A binder for this site on the phage gp6-like head-tail connector protein from Moraxellaceae had a mixed surface to deal with. Leucines, a valine and a phenylalanine lay along helices, close to glutamates, lysines, an arginine and a histidine. Covering greasy side chains generally pays, but taking water away from charged ones is costly unless they are given new partners.

The target sequence was: MSLVTLEEVKQHLRYDDDSNDTNLKIYIKAAESAVFRYTDEVHHAEPPEEFKLAVLVCVGFYDKYRNAESDAPVNGNFMPQPVQALLFPYRTPTAV

The starting binder was a nanobody: QVQLQESGGGLVQAGGSLRLSCAASGFTFSDNVDGWYRQAPGKEREFVAWITLGDVTIYADSVKGRFTISRDNAKNTVYLQMNSLKPEDTAVYYCARLAWDPSSSDLYWGQGTQVTVSS

The predicted pose of the binder on its target:
């Protein structure tokens, strides 16, 4: 399931050509994996709008990470702290 | 010392308009994702709008078409233009920032501004 389009990501990051498209597609897949791993599956059939924001922010972080000449965290295991804060309400159901 | 300071709240009649401002200070970088949440008495804080680095905007369904988020990077200020206000828009409105610092990334909140919409 794709939460964002490549064009939305490019607008978010202010890219105006296709030179980064291959990397951005990899980052989108990694970010979506991280968001879905982090959140309760009850939300996955109809994801809240904040999931879209979370993916955009994660992709931006991965893109900056690459530009800082560090290893990019493309395996879906890394999520920045502010994204975790955005998604916290969508974790673990309240105990009954 | 980082701060987010909301302003522009007040009392307005239904159908009216208000513009909220959120001035950011103490942040050392310009790449930020900014937004607005609101909390009515006895309810959980709810998402209203976000604006991203490249001005991608995201709105809650309840405000789409009535509210517009925008940003003035020169003033380090984000705005929420609220039109066609309804009594159910009554809440404390909080601005939020995903501060994007190479050494840390965090989510910050303002102290809130009251918006009251009378019928």
């Amino acid at each position: 399931m794709s939460l964002v389009t490549l064009e939305e990501v490019k607008q978010h990051l202010r890219y105006d050509d296709d030179s980064n498209d291959t990397n951005l597609k990899i980052y989108i897949k990694a970010a979506e994996s991280a968001v879905f791993r982090y959140t309760d599956e009850v939300h996955h059939a109809e994801p809240p709008e904040e999931f879209k924001l979370a993916v955009l922010v994660c992709v931006g972080f991965y893109d900056k990470y690459r530009n800082a000449e560090s290893d990019a965290p493309v395996n879906g295991n890394f999520m920045p702290q502010p994204v975790q804060a955005l998604l916290f309400p969508y974790r673990t159901p309240t105990a009954v | 010392q980082v701060q987010l300071q909301e302003s522009g709240g007040g009392l307005v009649q239904a159908g009216g308009s208000l513009r909220l401002s959120c001035a950011a200070s103490g942040f050392t970088f310009s790449d930020n994702v900014d937004g607005w949440y609101r909390q009515a008495p006895g309810k959980e804080r709810e998402f209203v709008a976000w604006i991203t680095l490249g001005d991608v905007t995201i709105y809650a369904d309840s405000v789409k078409g009535r509210f517009t988020i925008s940003r003035d990077n020169a003033k380090n200020t984000v705005y929420l233009q609220m039109n066609s206000l309804k009594p159910e828009d009554t809440a404390v409105y909080y601005c939020a920032r995903l501060a994007w610092d190479p050494s840390s990334s965090d989510l910050y909140w303002g102290q809130g501004t009251q918006v009251t919409v009378s019928s």

Residues are numbered sequentially along each chain, without an antibody numbering scheme. Every structure and every effect on binding here was computed, so each is a presumably reasonable estimate and none is a measurement. Each mutant was built on the running best, initially the starting nanobody, and all replacements were in the binder.

The first mutant combined T52->K, D55->T and I58->L in CDR2. T52 had rested against target H12 and hydrogen-bonded to it, D55 had grazed target Q11, and I58 had lain against target E49 and L53. Under this mutant, interaction with the target was predicted to be strongly disfavoured. No reliable bound arrangement emerged, and the blame could not be divided among the three replacements.

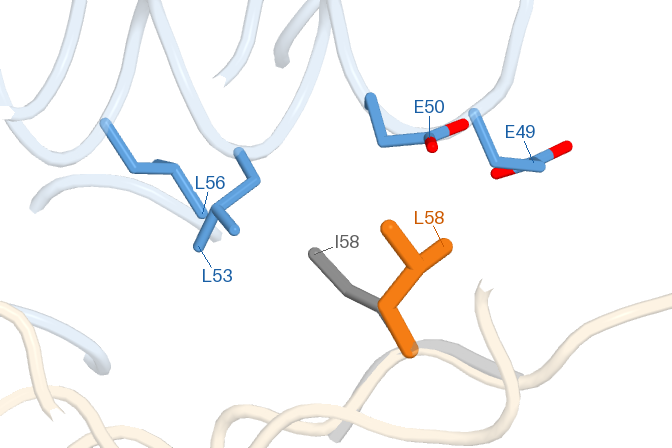
I58->L is overlaid on the earlier design's pose, with the old side chain gray, the new one orange, and target E49, E50, L53 and L56 blue. Here and below, any dashes link polar atoms that lie close in one sampled model; the text follows the consensus of the predictions, so the two can differ.

G54->Q put a side chain on a CDR2 glycine whose backbone had hydrogen-bonded to that of target H12. Against the running best, it lost heavily on predicted binding. The nanobody could not be placed with confidence. Glycine allows backbone angles that strain other residues, and this turn may have needed that freedom.

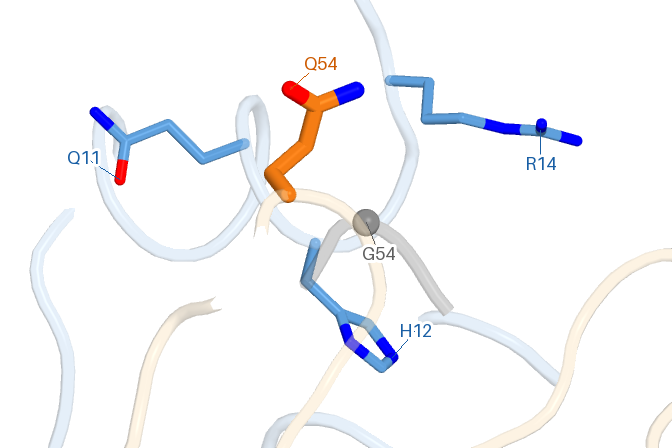
G54->Q is shown with target Q11, H12 and R14.

L98->F enlarged a CDR3 residue that had sat against target V57 and P82. Modelled engagement of the target persisted about unchanged, and leucine stayed. The ring kept those partners and reached target V83 and L86, while binder D31 gained a salt bridge to target R14. Perhaps the cost of fitting the ring cancelled the value of the added contact.

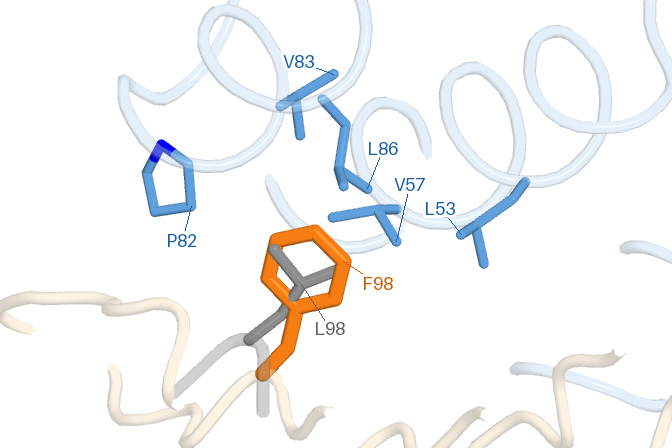
L98->F is shown with target V57, P82, V83 and L86.

P102->A changed a CDR3 proline that had made no lasting contact with the target. What it did, basically, was boost predicted binding, and this mutant became the running best. The alanine only brushed target Y65. Elsewhere, binder V33 met target L53, and the CDR2 backbone gained a hydrogen bond from D55 to target Q11 while losing that from G54 to target H12. Removing proline's constraint may have let the nanobody settle differently.

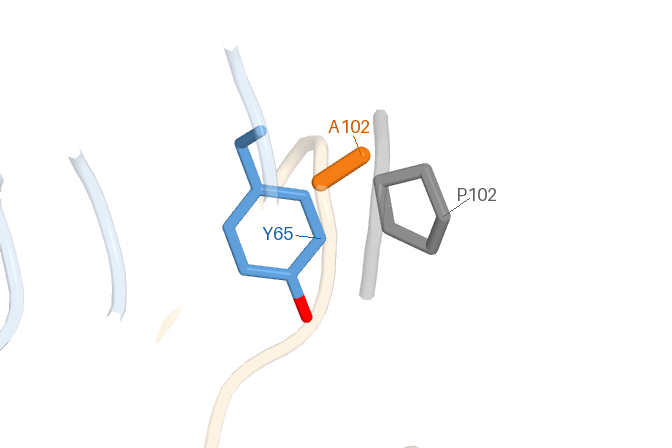
P102->A is shown beside target Y65.

G54->N altered the CDR2 glycine, whose backbone now bonded to target Q11. From what the model said, it likely diminished binding. Asparagine kept that bond and added packing and hydrogen bonds with target H12 and R14, so the contacts did not explain the loss. Backbone strain, or the cost of stripping water from polar groups, might have outweighed them.

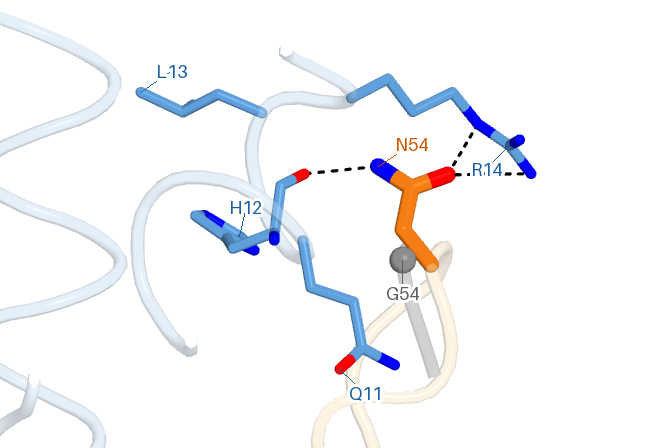
G54->N is shown with target Q11, H12, L13 and R14.

S30->A in CDR1, V56->I in CDR2 and S105->D in CDR3 came together. S30 had lacked a steady partner, V56 had nestled against target Q11, H12 and L56, and S105 had touched target P82. Under these replacements, the computed interaction was strongly disfavoured. No trustworthy complex was found. Crowding at position 56 or a charge beside the target's proline was plausible, but neither was tested alone.

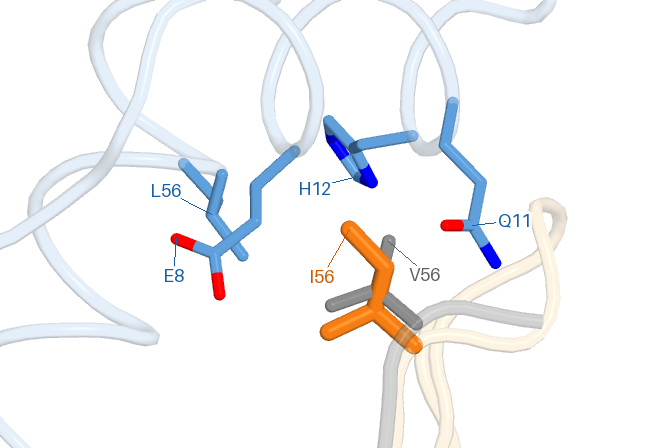
V56->I is shown with target E8, Q11, H12 and L56.

Another mutant joined G54->M and I58->L in CDR2 with A102->L in CDR3. G54 had bonded through its backbone to target Q11, I58 had leaned on target E49, K52 and L53, and A102 had skimmed target Y65. Against the running best, the combination lost badly on predicted binding, and its placement was uncertain. Losing the glycine might have sufficed, given the single replacements there, although the other two could have contributed.

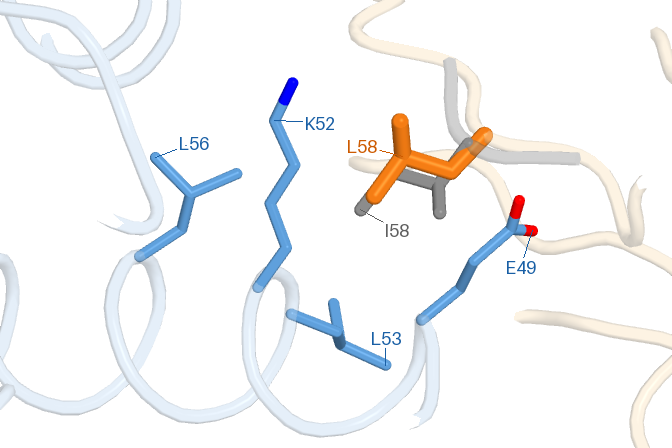
I58->L is shown with target E49, K52, L53 and L56.

G54->S put a small polar side chain on the same glycine, with its backbone bond to target Q11. Predicted engagement of the target waned. Serine touched and hydrogen-bonded to target H12 and R14, but binder positions 54 and 55 both lost their backbone bonds to target Q11. That even serine was a setback suggested that the turn depended on glycine's flexibility.

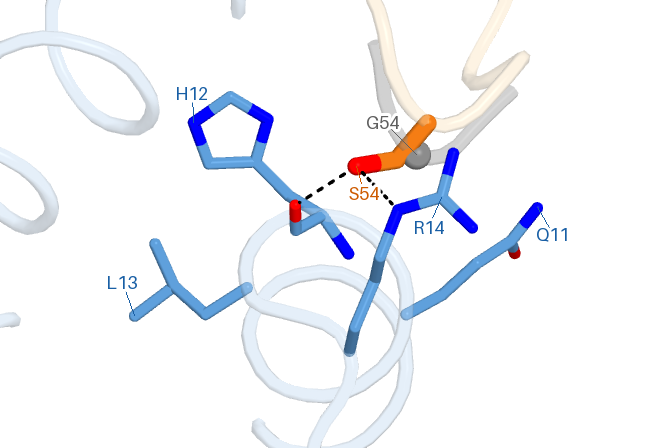
G54->S is shown with target Q11, H12, L13 and R14.

V33->R swapped a CDR1 valine, which had rested on target L53, for a long, positively charged residue. Its basic effect was to reduce expected binding sharply. No dependable pose remained to inspect, but a bulky charged group was probably hard to accommodate against a leucine.

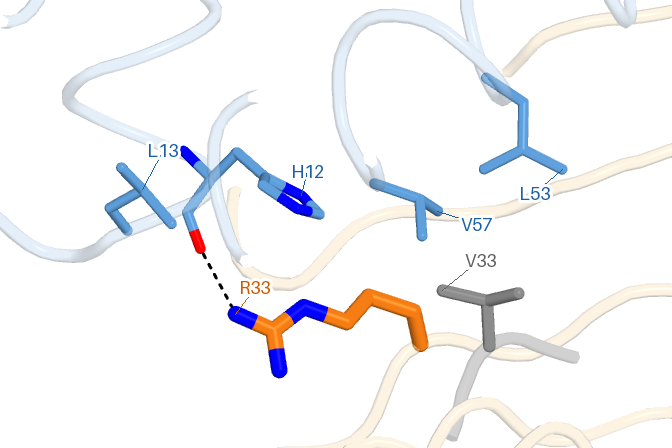
V33->R is shown with target H12, L13, L53 and V57.

D55->G removed the side chain of a CDR2 aspartate whose backbone had bonded to target Q11. According to the model, it likely had little effect on binding, and it was not kept at this stage. Glycine preserved the bond, and binder V56 picked up target E8. The carboxylate was apparently dispensable because the backbone made the contact.

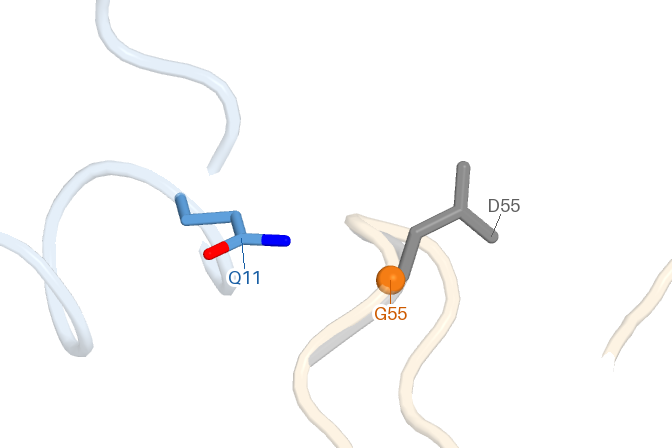
D55->G is shown beside target Q11.

V33->F, D55->G and D106->E changed all three CDRs at once. V33 had contacted target L53, the D55 backbone had bonded to target Q11, and D106 had no regular partner on the target. Under this mutant, interaction was predicted to be heavily disfavoured, with no credible bound structure. Since D55->G alone had been neutral, suspicion fell on the other two, particularly the large ring at position 33, though neither was isolated.

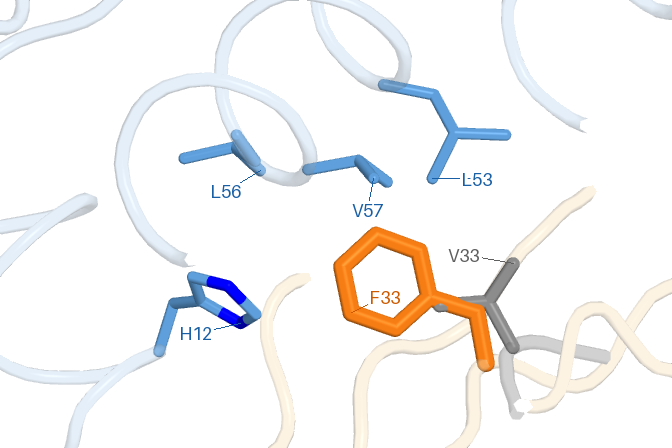
V33->F is shown with target H12, L53, L56 and V57.

T52->E placed an acid in CDR2 where threonine had touched and hydrogen-bonded to target H12. Against the running best, it lost by a wide margin on computed binding. The complex could not be modelled confidently. Glutamate can pair with histidine, but here it was probably too long, or too costly to bury near the target's leucines.

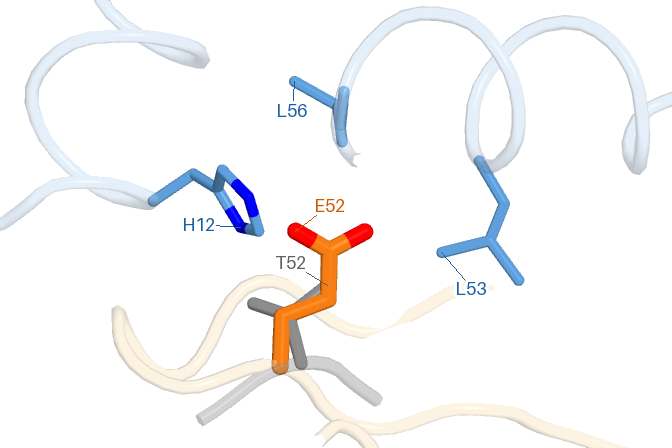
T52->E is shown with target H12, L53 and L56.

D31->W replaced the CDR1 aspartate that had formed a salt bridge with target K64. Engagement of the target weakened in the prediction. Tryptophan lay against that lysine, but the nonpolar contact apparently did not repay the lost charge pair.

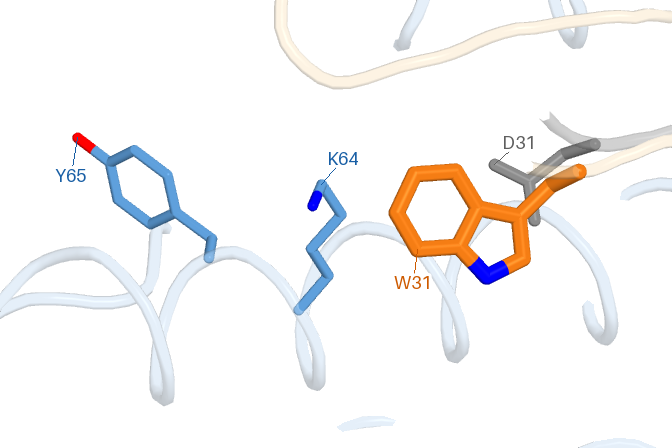
D31->W is shown with target K64 and Y65.

D31->E lengthened the same partner of target K64 by one methylene group. What this did, essentially, was leave predicted binding as it was, so aspartate remained. Glutamate kept the salt bridge, suggesting that charge mattered more here than exact reach, as might suit a flexible lysine partner.

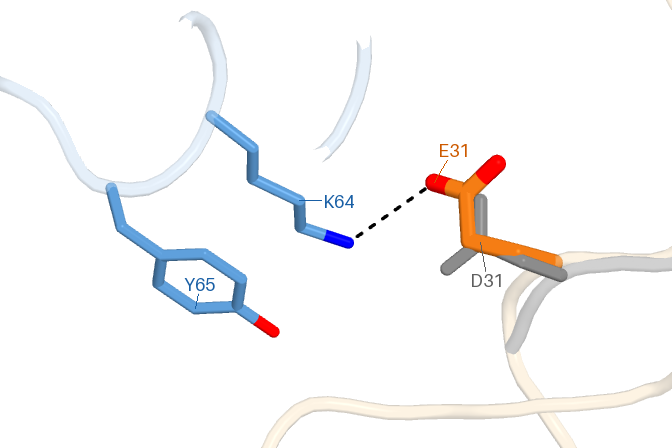
D31->E is shown with target K64 and Y65.

V33->T in CDR1, D55->G in CDR2 and S103->T in CDR3 were made together. V33 had sat on target L53, D55 had held target Q11 through its backbone, and S103 had made no persistent target contact. From what the model said, the trio likely enhanced binding, and it became the running best. T33 just reached target V57, G55 kept the backbone bond, and T103 found no steady partner. Binder L53 and V56 gained packing against target R14 and E8 respectively, while binder W50 left target L86. A small shift in fit may have helped, but no single replacement could be credited.

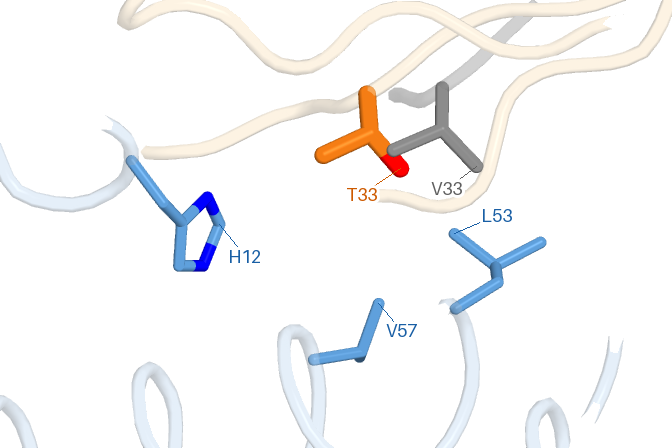
V33->T is shown with target H12, L53 and V57.

T52->R exchanged the CDR2 threonine, still hydrogen-bonded to target H12, for arginine. Under this replacement, the modelled interaction was greatly disfavoured, and no convincing pose appeared. Glutamate alone and lysine in combination had fared similarly, which suggested that this position tolerated no long charged side chain of either sign.

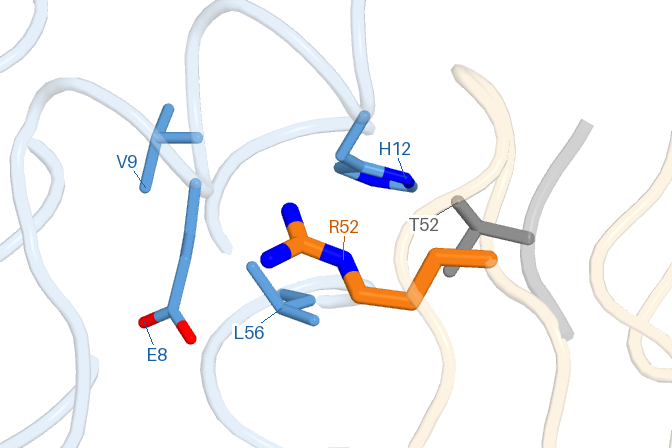
T52->R is overlaid on the earlier design's pose, with target E8, V9, H12 and L56.

L98->I moved the branch point of the CDR3 side chain lying against target V57 and P82. Against the running best, it won on predicted binding and was carried forward. Isoleucine kept the same partners, while binder W100 gained contact with target K64 and binder S105 with target F61. Branching nearer the backbone may have steadied the loop and positioned those neighbours.

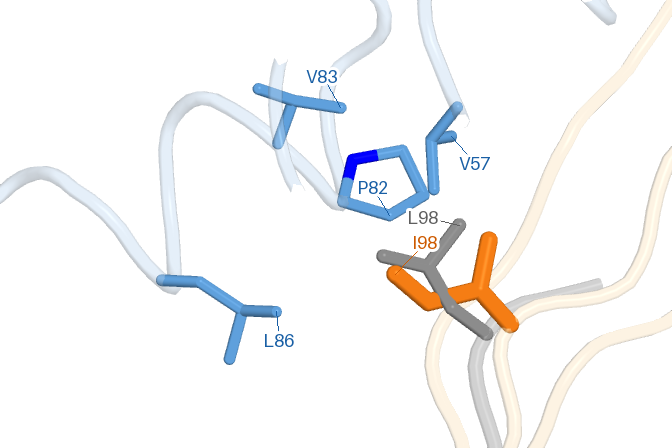
L98->I is shown with target V57, P82, V83 and L86.

I98->W put an indole ring where isoleucine had met target V57 and P82. Predicted engagement fell steeply, and isoleucine stayed. Like phenylalanine, tryptophan also reached target V83 and L86. However, binder S105 traded target P82 for P80, and binder framework residues K64 and W109 lost their packing against target E49 and L86 respectively. The larger ring probably pushed other parts of the interface apart.

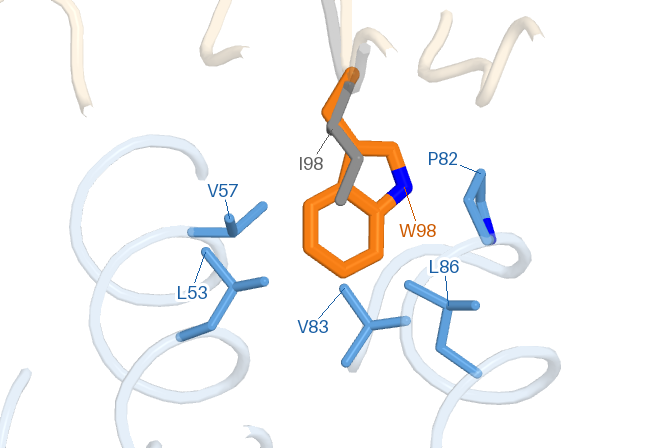
I98->W is shown with target L53, V57, P82, V83 and L86.

The best design overall carried V33->T, D55->G, L98->I, P102->A and S103->T. It was predicted to bind far better than the starting nanobody, with moderate confidence in the modelled interface.

Its sequence was: QVQLQESGGGLVQAGGSLRLSCAASGFTFSDNTDGWYRQAPGKEREFVAWITLGGVTIYADSVKGRFTISRDNAKNTVYLQMNSLKPEDTAVYYCARIAWDATSSDLYWGQGTQVTVSS

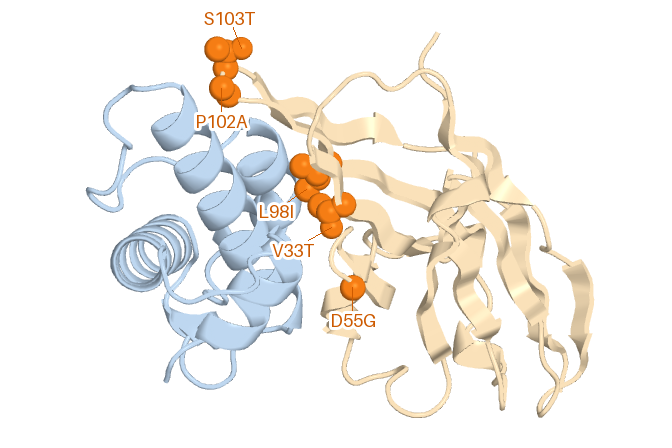
The whole final complex is shown with the target pale blue, the binder pale orange, and side chains that differ from the start as orange spheres.

Taken together, the predictions favoured a close nonpolar fit with polar partners around it. Binder I98, W100, S105 and L107 covered the target patch formed by V57, F61, P82 and L86, while binder W50 and I58 covered target L53. In the framework, binder Y37 hydrogen-bonded to target E50 and binder K64 paired with target E49, although neither was varied.

Among the binder positions tested, the predictions preferred an acid at 31 facing target K64, compact threonine at 52 against target H12, glycine at 54, isoleucine at 98, and alanine over proline at 102. Small branched residues appeared to suit position 33, and position 55 needed no side chain. The changes they weighed against were long charged residues at 33 or 52, every side chain tried at 54, and tryptophan at 31 or 98. At 54 and 98, a replacement could touch more of the target and still be predicted to bind less well.